Reading an interface: a three-helix minibinder against a bacteriocin

The target is a bacteriocin from a Lachnospiraceae bacterium, one of the antimicrobial proteins that bacteria make against other bacteria. Its chosen site poses a mixed chemical problem. Broad aromatic and greasy side chains need nonpolar cover, while acidic side chains and exposed backbone groups between them need polar partners. A binder has to serve both on one surface. All structures here are computed, and every effect on binding comes from a structure prediction model, not from a laboratory test.

Target sequence: MSEEKKVLNNEELASANGGYGEGSGFYMTVGNCNGSYLALRPQPLWDQYNEIARLYPGYQVFTYGAMQNGTGLNGTPCTYRYVNFNGIWGWANASFLY

Starting binder, 91 residues: SEVDERIFLESLRRGEEPVKRITRRDLRRQLEVYRLGYRKRARLLAEVEEELRRSSSEEERRKLEKKRRSLRRNEIVFYVFAEVVEEALNS

A model of the two together, with the target as the first chain:
């Protein structure tokens, strides 16, 4: 039987990660960032100098679903999701995750 | 606020949200990120202090003071988070 290359969906990726997202976690994709990026931050608040990583459209992140209300640009209310990118955990504005 | 940050840090130490199910490998990488983070802010602060010493424009000084305040705050956040993660790793 010939093997075909297979693109893993979120359920398959979670299972392959040894229970990383077992039954409670899932992957999300970074969407359009208006020509910029989505910052990963140590706190659920926007600050020009608190960025720990840059997430570009098409990147995938993992989450157990945690969300927290916080502040965005100019102090406006927004919701953050706690996600993992490349082994790094942080808060990212949930409006840009699909 | 400073109170909200302390509550967040205590949650981190207890392994509650948002740090639920964070592996030791992830904690080691997180520690590296937080340490690099505070060291970078410290370097940027030194640059801002030098720029402030040379600045004569009130508008430029106002912008630099805002930047300095943000950098000081974030340097502290990264330093404290690194300590909490290191403590968790050494438990």
């Amino acid at each position: 039987m010939s093997e075909e290359k297979k693109v893993l969906n979120n359920e398959e990726l979670a299972s392959a990660n040894g229970g990383y997202g077992e039954g409670s976690g899932f992957y999300m994709t970074v969407g359009n960032c208006n020509g910029s990026y989505l910052a990963l931050r140590p706190q659920p608040l926007w600050d020009q100098y608190n960025e720990i990583a840059r997430l570009y459209p098409g990147y995938q992140v993992f989450t157990y679903g945690a969300m927290q209300n916080g502040t965005g640009l100019n102090g406006t209310p927004c919701t953050y999701r706690y996600v993992n990118f490349n082994g790094i955990w942080g808060w990212a504005n949930a409006s840009f995750l699909y | 606020s400073e109170v909200d940050e302390r509550i967040f840090l205590e949650s981190l130490r207890r392994g509650e949200e948002p740090v639920k199910r964070i592996t030791r490998r992830d904690l080691r990488r997180q520690l590296e990120v937080y340490r690099l983070g505070y060291r970078k802010r410290a370097r940027l602060l030194a640059e801002v202090e030098e720029e402030l010493r040379r600045s004569s424009s009130e508008e430029e000084r106002r912008k630099l003071e805002k930047k300095r305040r943000s950098l000081r705050r974030n340097e502290i956040v990264f330093y404290v988070f690194a300590e909490v993660v290191e403590e968790a790793l050494n438990s």

On the target, the greasy part includes Tyr49, Ile52, Tyr64, Tyr82, Ile88 and Trp89, with Pro42 and Pro44 nearby; the acids are Asp47 and Glu51. In the starting binder, helix 1 and the loop after it lie near Tyr64, Tyr82 and Trp89. Helix 2 places Val33 against Ile52 and Ile88, and its Arg41 hydrogen-bonds to the backbone of Tyr49 and Glu51. Helix 3 covers Tyr49 and Pro42, with Ser70 and Asn74 hydrogen-bonding to Asp47. Each design below changes four binder residues of the current lead, which at first is this starting binder.

The first design carries Phe8→Leu in helix 1, Val33→Ile in helix 2, and Ser70→Met and Arg73→Asn in helix 3. It scores far below the current lead, and the model settles on no dependable pose. Before the edits, Val33 touches the target's Ile52 and Ile88, Ser70 hydrogen-bonds to Asp47, and Arg73 bonds to Gln43 and lies on Leu45; Phe8 has no lasting contact. Met70 probably hurts, since its nonpolar side chain is a poor partner for Asp47, but the four edits cannot be separated. The lead is unchanged.

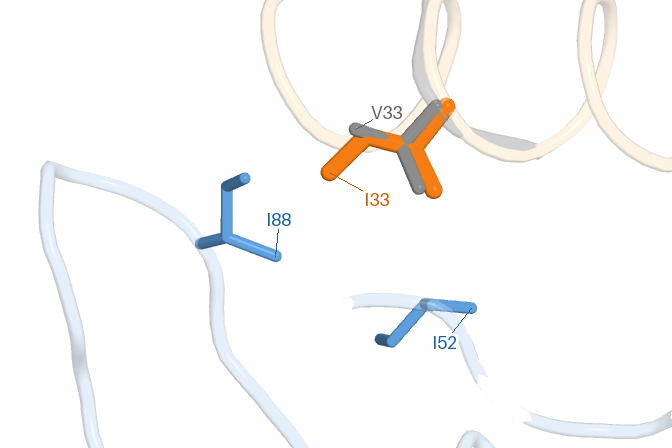
Binder edit Val33→Ile near target Ile52 and Ile88, with the old side chain gray, the new one orange and the target's residues blue, the variant laid onto the earlier design's pose. In every panel, a dashed line is a polar contact in that particular model; the discussion ignores those that don't recur across predictions.

The second design combines Arg21→Trp in helix 1, Arg29→Gln and Val33→Leu in helix 2, and Phe78→Arg in helix 3. It is a much poorer predicted binder, and it sits on the target in a different pose. Trp21 keeps Tyr64 and adds Ala66, but Gln29 loses Arg29's bond to the Asn86 backbone and its contacts with Gly87 and Ile88. Leu33 now meets Gln43 instead of the two isoleucines. Phe78 had covered Pro42, Asn50 and Ile52; Arg78 rests on Leu45, perhaps because a charged side chain suits that greasy spot badly. None of these edits is kept.

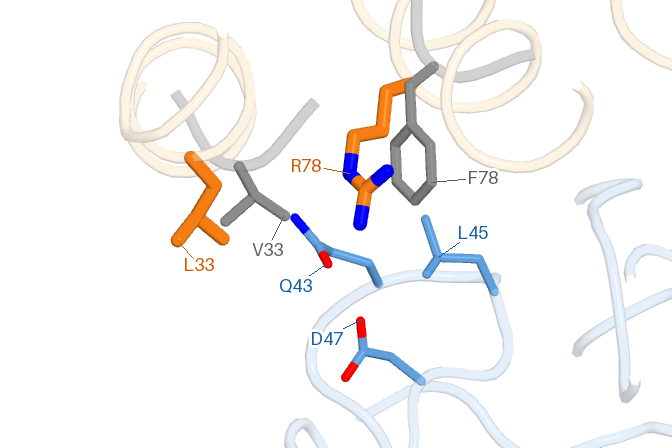
Binder edits Phe78→Arg and Val33→Leu near target Gln43, Leu45 and Asp47, with the old binder laid onto the new pose.

Next come Glu5→Gln, Pro18→Ser and Arg21→Leu in helix 1, with Asn74→Lys in helix 3. Predicted affinity is far lower, and no trustworthy pose emerges. Glu5 had no steady contact to lose. Pro18 had lain against the target's Tyr82 and Trp91, Arg21 against Tyr64, and Asn74 had bonded to Asp47 while touching Tyr49 and Asn50. Swapping Pro18 for small, polar Ser plausibly weakens the aromatic contact, though the blame cannot be divided. The starting binder still leads.

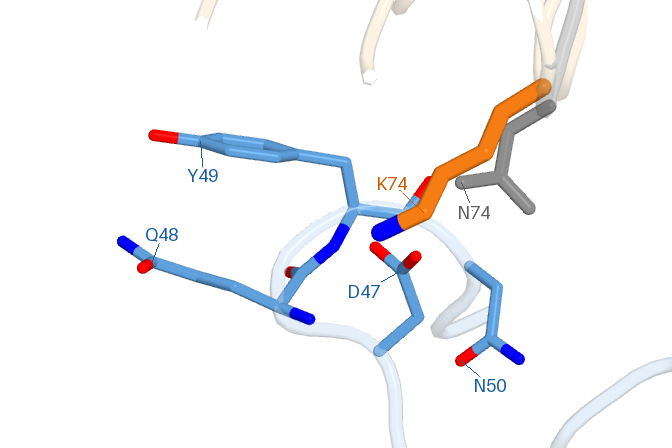
Binder edit Asn74→Lys near target Asp47, Gln48, Tyr49 and Asn50, with the variant laid onto the earlier design's pose.

Another design takes Glu5→Asn in helix 1, Ile22→Asp in the following loop, and Asp26→Glu and Arg41→Ala in helix 2. In the prediction it comes out far behind, without a reliable pose. Ile22 had rested on the target's Trp89, Asp26 had bonded to Asn84 and Trp89, and Arg41 had held the backbone of Tyr49 and Glu51. A likely contributor is Asp22, which sets a negative charge where a greasy side chain had met an aromatic ring. The lead stands.

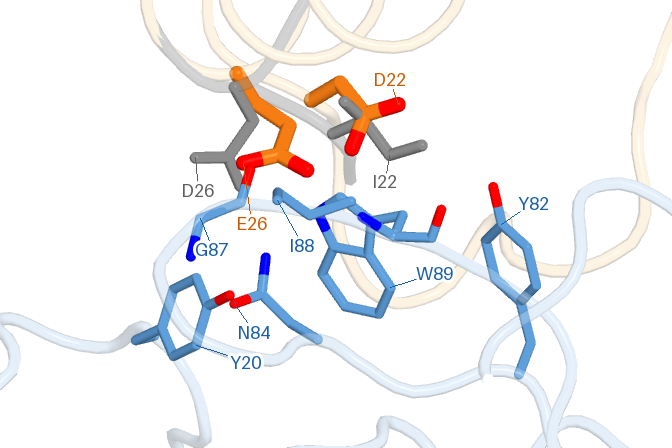
Binder edits Asp26→Glu and Ile22→Asp near target Asn84, Trp89 and neighboring residues, with the variant laid onto the earlier design's pose.

Glu17→Leu in helix 1, Gln30→Lys and Val33→Leu in helix 2, and Phe78→Tyr in helix 3 make up the following design. The current lead scores far above it, and the model cannot place the variant with any certainty. Glu17 had only grazed the target's Ala66. Gln30 had bonded to the backbone of Trp89, Val33 had filled in against Ile52 and Ile88, and Phe78 had covered Pro42, Asn50 and Ile52. Tyr78 keeps the ring but adds a polar hydroxyl, which may sit poorly in that largely nonpolar spot. All four edits are dropped.

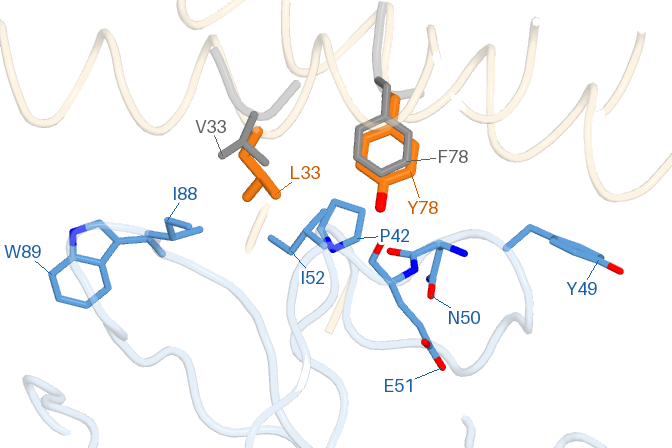
Binder edits Phe78→Tyr and Val33→Leu near target Pro42, Asn50, Ile52 and Ile88, with the variant laid onto the earlier design's pose.

Now helix 1 takes Phe8→Trp and Glu17→Lys, helix 2 takes Arg41→Ala, and helix 3 takes Arg73→Lys. This is a much poorer predicted binder, again lacking a convincing pose. Phe8 and Glu17 had offered the target little. Arg41 had bonded to the backbone of Tyr49 and Glu51, and Arg73 to Gln43. Ala41 has no polar side-chain group with which to replace Arg41's bonds, a probable part of the loss. The lead does not move.

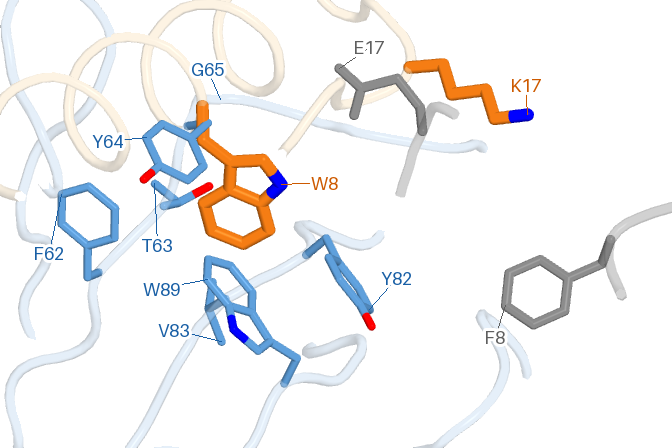
Binder edits Phe8→Trp and Glu17→Lys near target Tyr64, Tyr82 and Trp89, with the variant laid onto the earlier design's pose.

The next combination is Ile22→Glu in the loop, Arg29→Gly and Val33→Ile in helix 2, and Asn74→His in helix 3. Its predicted affinity falls far below the lead's, and its placement stays unresolved. The old residues had touched Trp89 (Ile22), the Asn86 backbone, Gly87 and Ile88 (Arg29), Ile52 and Ile88 (Val33), and Asp47, Tyr49 and Asn50 (Asn74), all on the target. Gly29 has no side chain to make Arg29's contacts, which probably costs something. The starting binder remains in place.

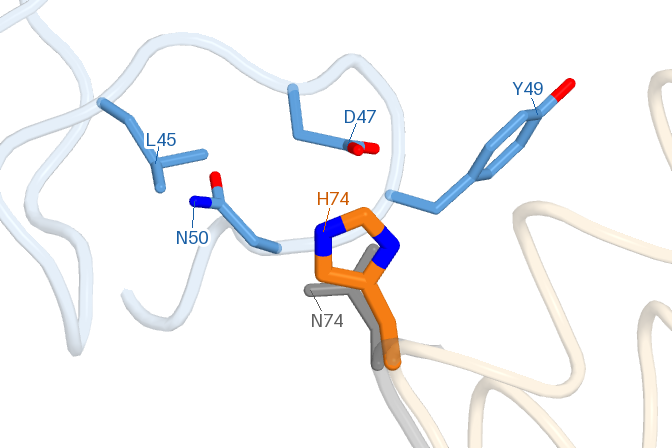
Binder edit Asn74→His near target Leu45, Asp47, Tyr49 and Asn50, with the variant laid onto the earlier design's pose.

Glu10→Asp and Arg21→Leu in helix 1, Ile22→Met in the loop, and Gln30→Asn in helix 2 come next. This design scores above the lead and replaces it, so all four edits carry forward. Leu21 keeps the target's Tyr64 and gains Tyr82 and Trp89, a sensible result for a nonpolar side chain among aromatics. Met22 still covers Trp89, and Asn30 bonds to the backbone of Gly87 as well as Trp89. The pose shifts too: Asp4 now bonds to Thr71 and Ile7 reaches Pro44 and Leu45, while Arg29 gives up its bond to Asn86. Residue 10 touches nothing steadily before or after. The gain belongs to the set, not to any one edit.

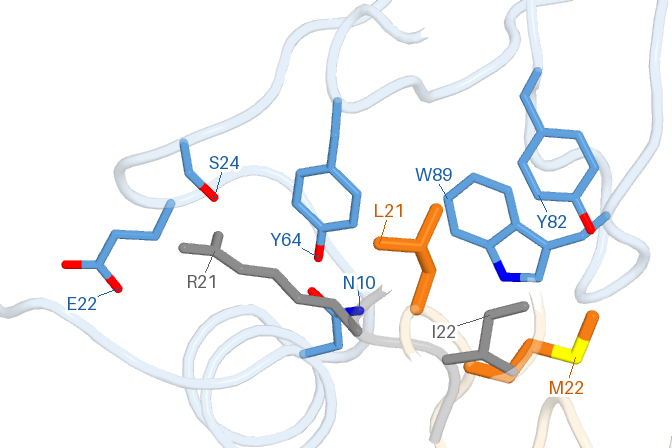
Binder edits Arg21→Leu and Ile22→Met near target Tyr64, Tyr82 and Trp89.

On this new lead, the edits are Leu12→Ser in helix 1, Asp26→Met and Arg41→Tyr in helix 2, and Ser70→Arg in helix 3. The result falls far behind in the prediction, with no pose to rely on. Leu12 had only brushed Gln43. Asp26 had bonded to the target's Tyr20 and Trp89, Arg41 to the backbone of Tyr49 and Glu51, and Ser70 to Asp47. Nonpolar Met26 is an unlikely replacement for the polar bonds of Asp26. The lead is retained.

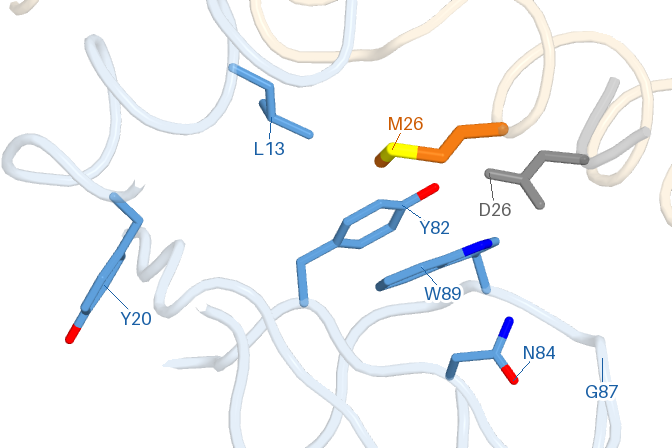
Binder edit Asp26→Met near target Tyr20, Tyr82, Asn84 and Trp89.

Arg14→Leu and Lys20→Asp in helix 1 are then joined by Asn30→Asp in helix 2 and Phe81→Asp in helix 3. The lead is a far better predicted binder than this design, for which the model finds no stable arrangement. Arg14 had bonded to the target's Gln68, Asn30 to the backbone of Gly87 and Trp89, and Phe81 had lain on Pro42; Lys20 had no steady role. Asp81 puts charge where an aromatic ring had met a proline, a plausible weakness. Nothing carries over.

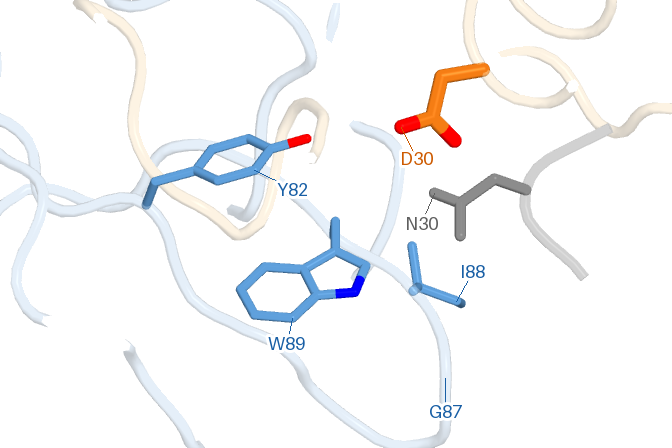
Binder edit Asn30→Asp near target Tyr82, Gly87, Ile88 and Trp89, with the variant laid onto the earlier design's pose.

Helix 1 next receives Ser11→Val, and helix 3 receives Lys67→Arg, Leu71→Ser and Val77→Ile. Predicted affinity drops by a large margin, though this time the contacts can be followed. Val11 and Arg67 keep only faint touches on the target's Gln43 and Tyr49. Ser71 loses Tyr49 altogether, probably because it is smaller and more polar than Leu71. Ile77 still meets Pro42 and Gln43. Elsewhere, Tyr34 gains Ile52, but Asp4 loses Thr71 and Ile7 loses Pro44 and Leu45. The lead keeps its original residues.

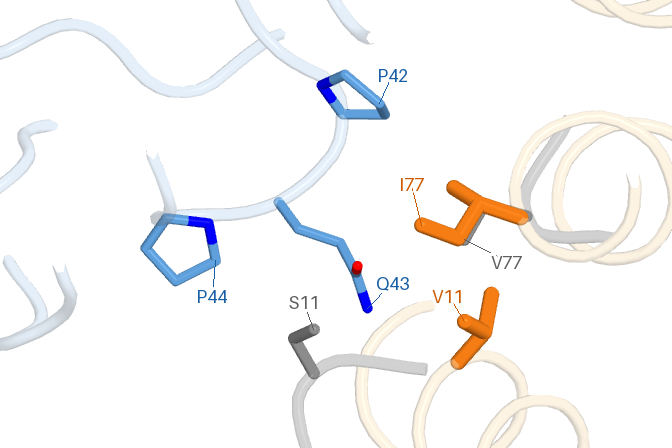
Binder edits Val77→Ile and Ser11→Val near target Pro42, Gln43 and Pro44.

A further design has Leu12→Phe and Arg14→His in helix 1, with Asn74→Pro and Phe81→Arg in helix 3. It scores far below the lead and yields no credible pose. Arg14's bond to the target's Gln68, Asn74's bond to Asp47 and Phe81's contact with Pro42 are all put at risk. Proline generally disrupts the middle of a helix, so Pro74 is a reasonable suspect, though not an isolated one. The lead holds.

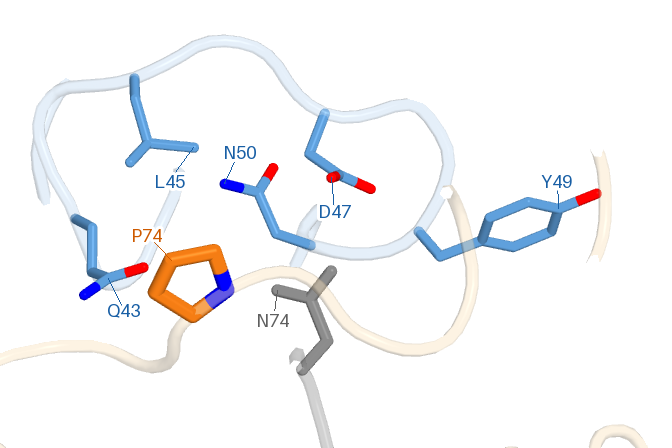
Binder edit Asn74→Pro near target Asp47, Tyr49, Asn50 and neighboring residues, with the variant laid onto the earlier design's pose.

Glu16→Arg in helix 1, Tyr38→His and Leu44→Met in helix 2, and Ser56→Gly in a loop are tried together. This design comes out ahead in the prediction and becomes the current lead, keeping all four edits. None of the old residues had a steady target contact. Of the new ones, only Met44 gains one, against the target's Tyr49, perhaps because its longer side chain reaches the ring. The contacts do not show what the other three contribute, so Met44 cannot claim the whole gain.

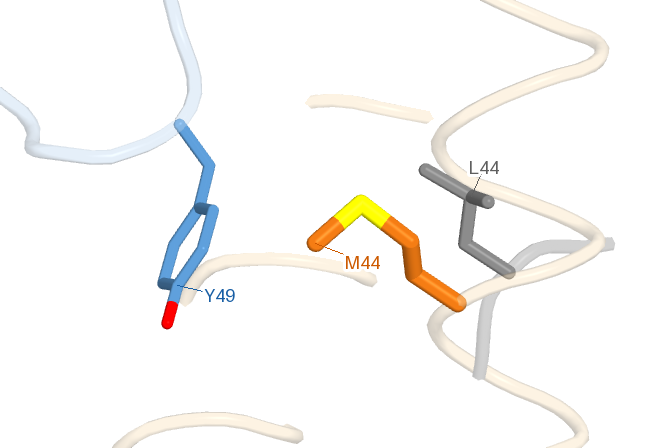
Binder edit Leu44→Met near target Tyr49.

From here, Asp10→Glu sits in helix 1, Met22→Leu in the loop, and Asn30→Gln and Arg41→Glu in helix 2. The outcome is a much poorer predicted binder with no settled pose. Met22 had covered the target's Trp89, Asn30 had bonded to the backbone of Gly87 and Trp89 and touched Ile88, and Arg41 had bonded to the backbone of Tyr49 and Glu51. Glu41 brings a negative charge close to acidic Glu51, which likely disfavors it. The edits are set aside.

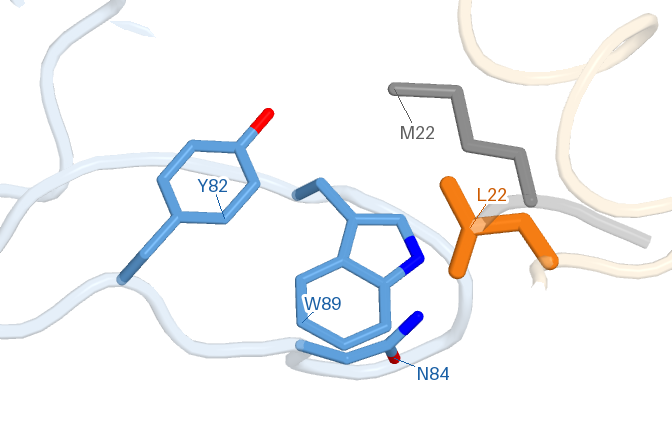
Binder edit Met22→Leu near target Tyr82, Asn84 and Trp89, with the variant laid onto the earlier design's pose.

Pro18→Asn in helix 1, Asn30→Leu and Arg41→Gln in helix 2, and Lys67→Pro in helix 3 form the following set. Its predicted affinity is far lower than the lead's, and the model commits to no pose. Pro18 had touched the target's Tyr82, and Lys67 had touched Tyr49, while Asn30 and Arg41 had bonded to the target's backbone. Leu30 cannot form side-chain hydrogen bonds, a likely share of the trouble. The lead survives intact.

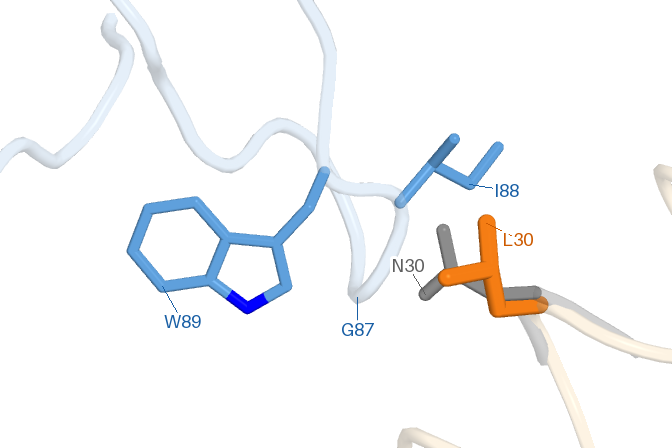
Binder edit Asn30→Leu near target Gly87, Ile88 and Trp89, with the variant laid onto the earlier design's pose.

Pro18→Met in helix 1, Asn30→Thr in helix 2, and Val77→Ile and Phe78→Leu in helix 3 come next. The design lands far behind the lead in the prediction. Met18 keeps the target's Tyr82, but Thr30 holds only the Gly87 backbone, and Ile77 keeps Gln43 without Pro42. Leu78 is left with a faint touch on Ile52, perhaps because it is smaller than Phe78. Tyr34 gains a bond to the Trp89 backbone, yet the contacts of Asp4 with Thr71 and of Ile7 with Pro44 and Leu45 vanish. The lead is kept.

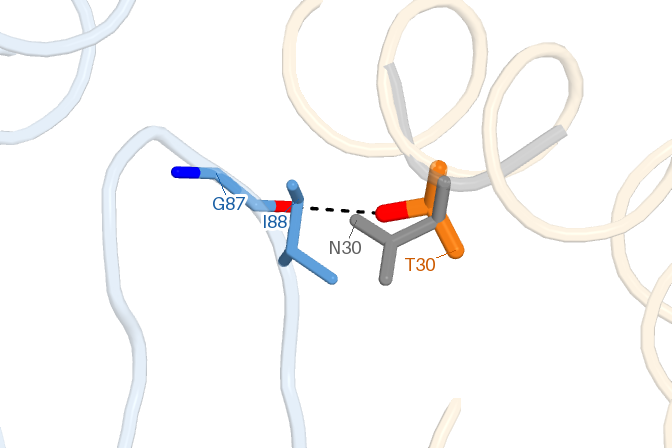
Binder edit Asn30→Thr near target Gly87 and Ile88, with the old binder laid onto the new pose.

The next design has Asp4→Ala, Phe8→Leu and Leu21→Ile in helix 1, and Asp26→Glu in helix 2. It scores below the lead, a clear loss but not a large one. Ala4 cannot replace Asp4's side-chain bond to the target's Thr71, a probable cost. Leu8 loses Phe8's contact with Gln43, including a hydrogen bond from the binder's backbone. Ile21 keeps Tyr64, Tyr82 and Trp89, and Glu26 keeps Trp89 while adding a bond to Asn84. As the pose shifts, Ile7 loses Pro44, Leu45 and Gly70. The four edits remain entangled, and none is adopted.

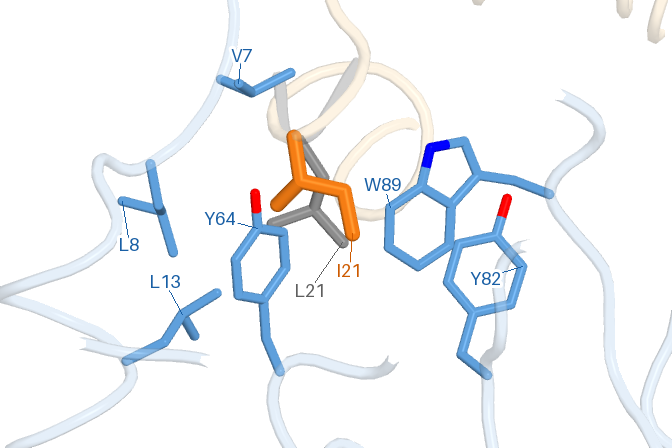
Binder edit Leu21→Ile near target Tyr64, Tyr82 and Trp89, with the old binder laid onto the new pose.

The overall best is therefore the lead that combines Asp10, Leu21, Met22 and Asn30 with Arg16, His38, Met44 and Gly56. It is a far better predicted binder than the starting design.

Final binder sequence: SEVDERIFLDSLRRGREPVKLMTRRDLRRNLEVYRLGHRKRARMLAEVEEELRRSGSEEERRKLEKKRRSLRRNEIVFYVFAEVVEEALNS

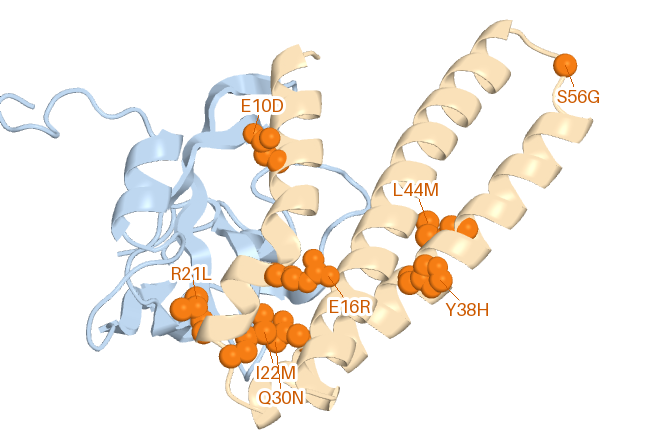
The whole final complex, with the target pale blue, the binder pale orange, and the side chains that differ from the start shown as orange spheres.

What does this target want from a binder? The predictions favor nonpolar side chains at binder positions 21 and 22, facing the target's Tyr64, Tyr82 and Trp89. Leu21 and Met22 belong to the best design, whereas both acids tried at 22 fall in failed sets. Being nonpolar is not sufficient, since Leu21 and Leu22 also appear in poor combinations. Nearby, Asn30 suits the backbone of Gly87 and Trp89; Lys, Asp, Gln, Leu and Thr there all occur in designs that fare far worse. Asp26 is worth keeping, although Glu can preserve its contact with Trp89.

In the middle of the site, Val33 fits against Ile52 and Ile88, and neither Ile nor Leu appears there in a successful design. Arg41 should stay: every replacement tried gives up a positive charge beside Glu51 and belongs to a much poorer set. Along helix 3, the predictions favor Ser70 and Asn74 for Asp47, Leu71 and Lys67 for Tyr49, and Phe78 and Phe81 for the patch around Pro42. Met44 adds a promising contact with Tyr49, and Asp4, Ile7 and Phe8 help extend the interface at the other end.

The things to avoid are charges at positions 78 and 81, acids at 22, proline within helix 3, and the loss of side chains that bond to Asp47 or to the target's backbone. Because the edits always come in fours, these remain informed preferences, and testing them one at a time would be the way to separate their effects.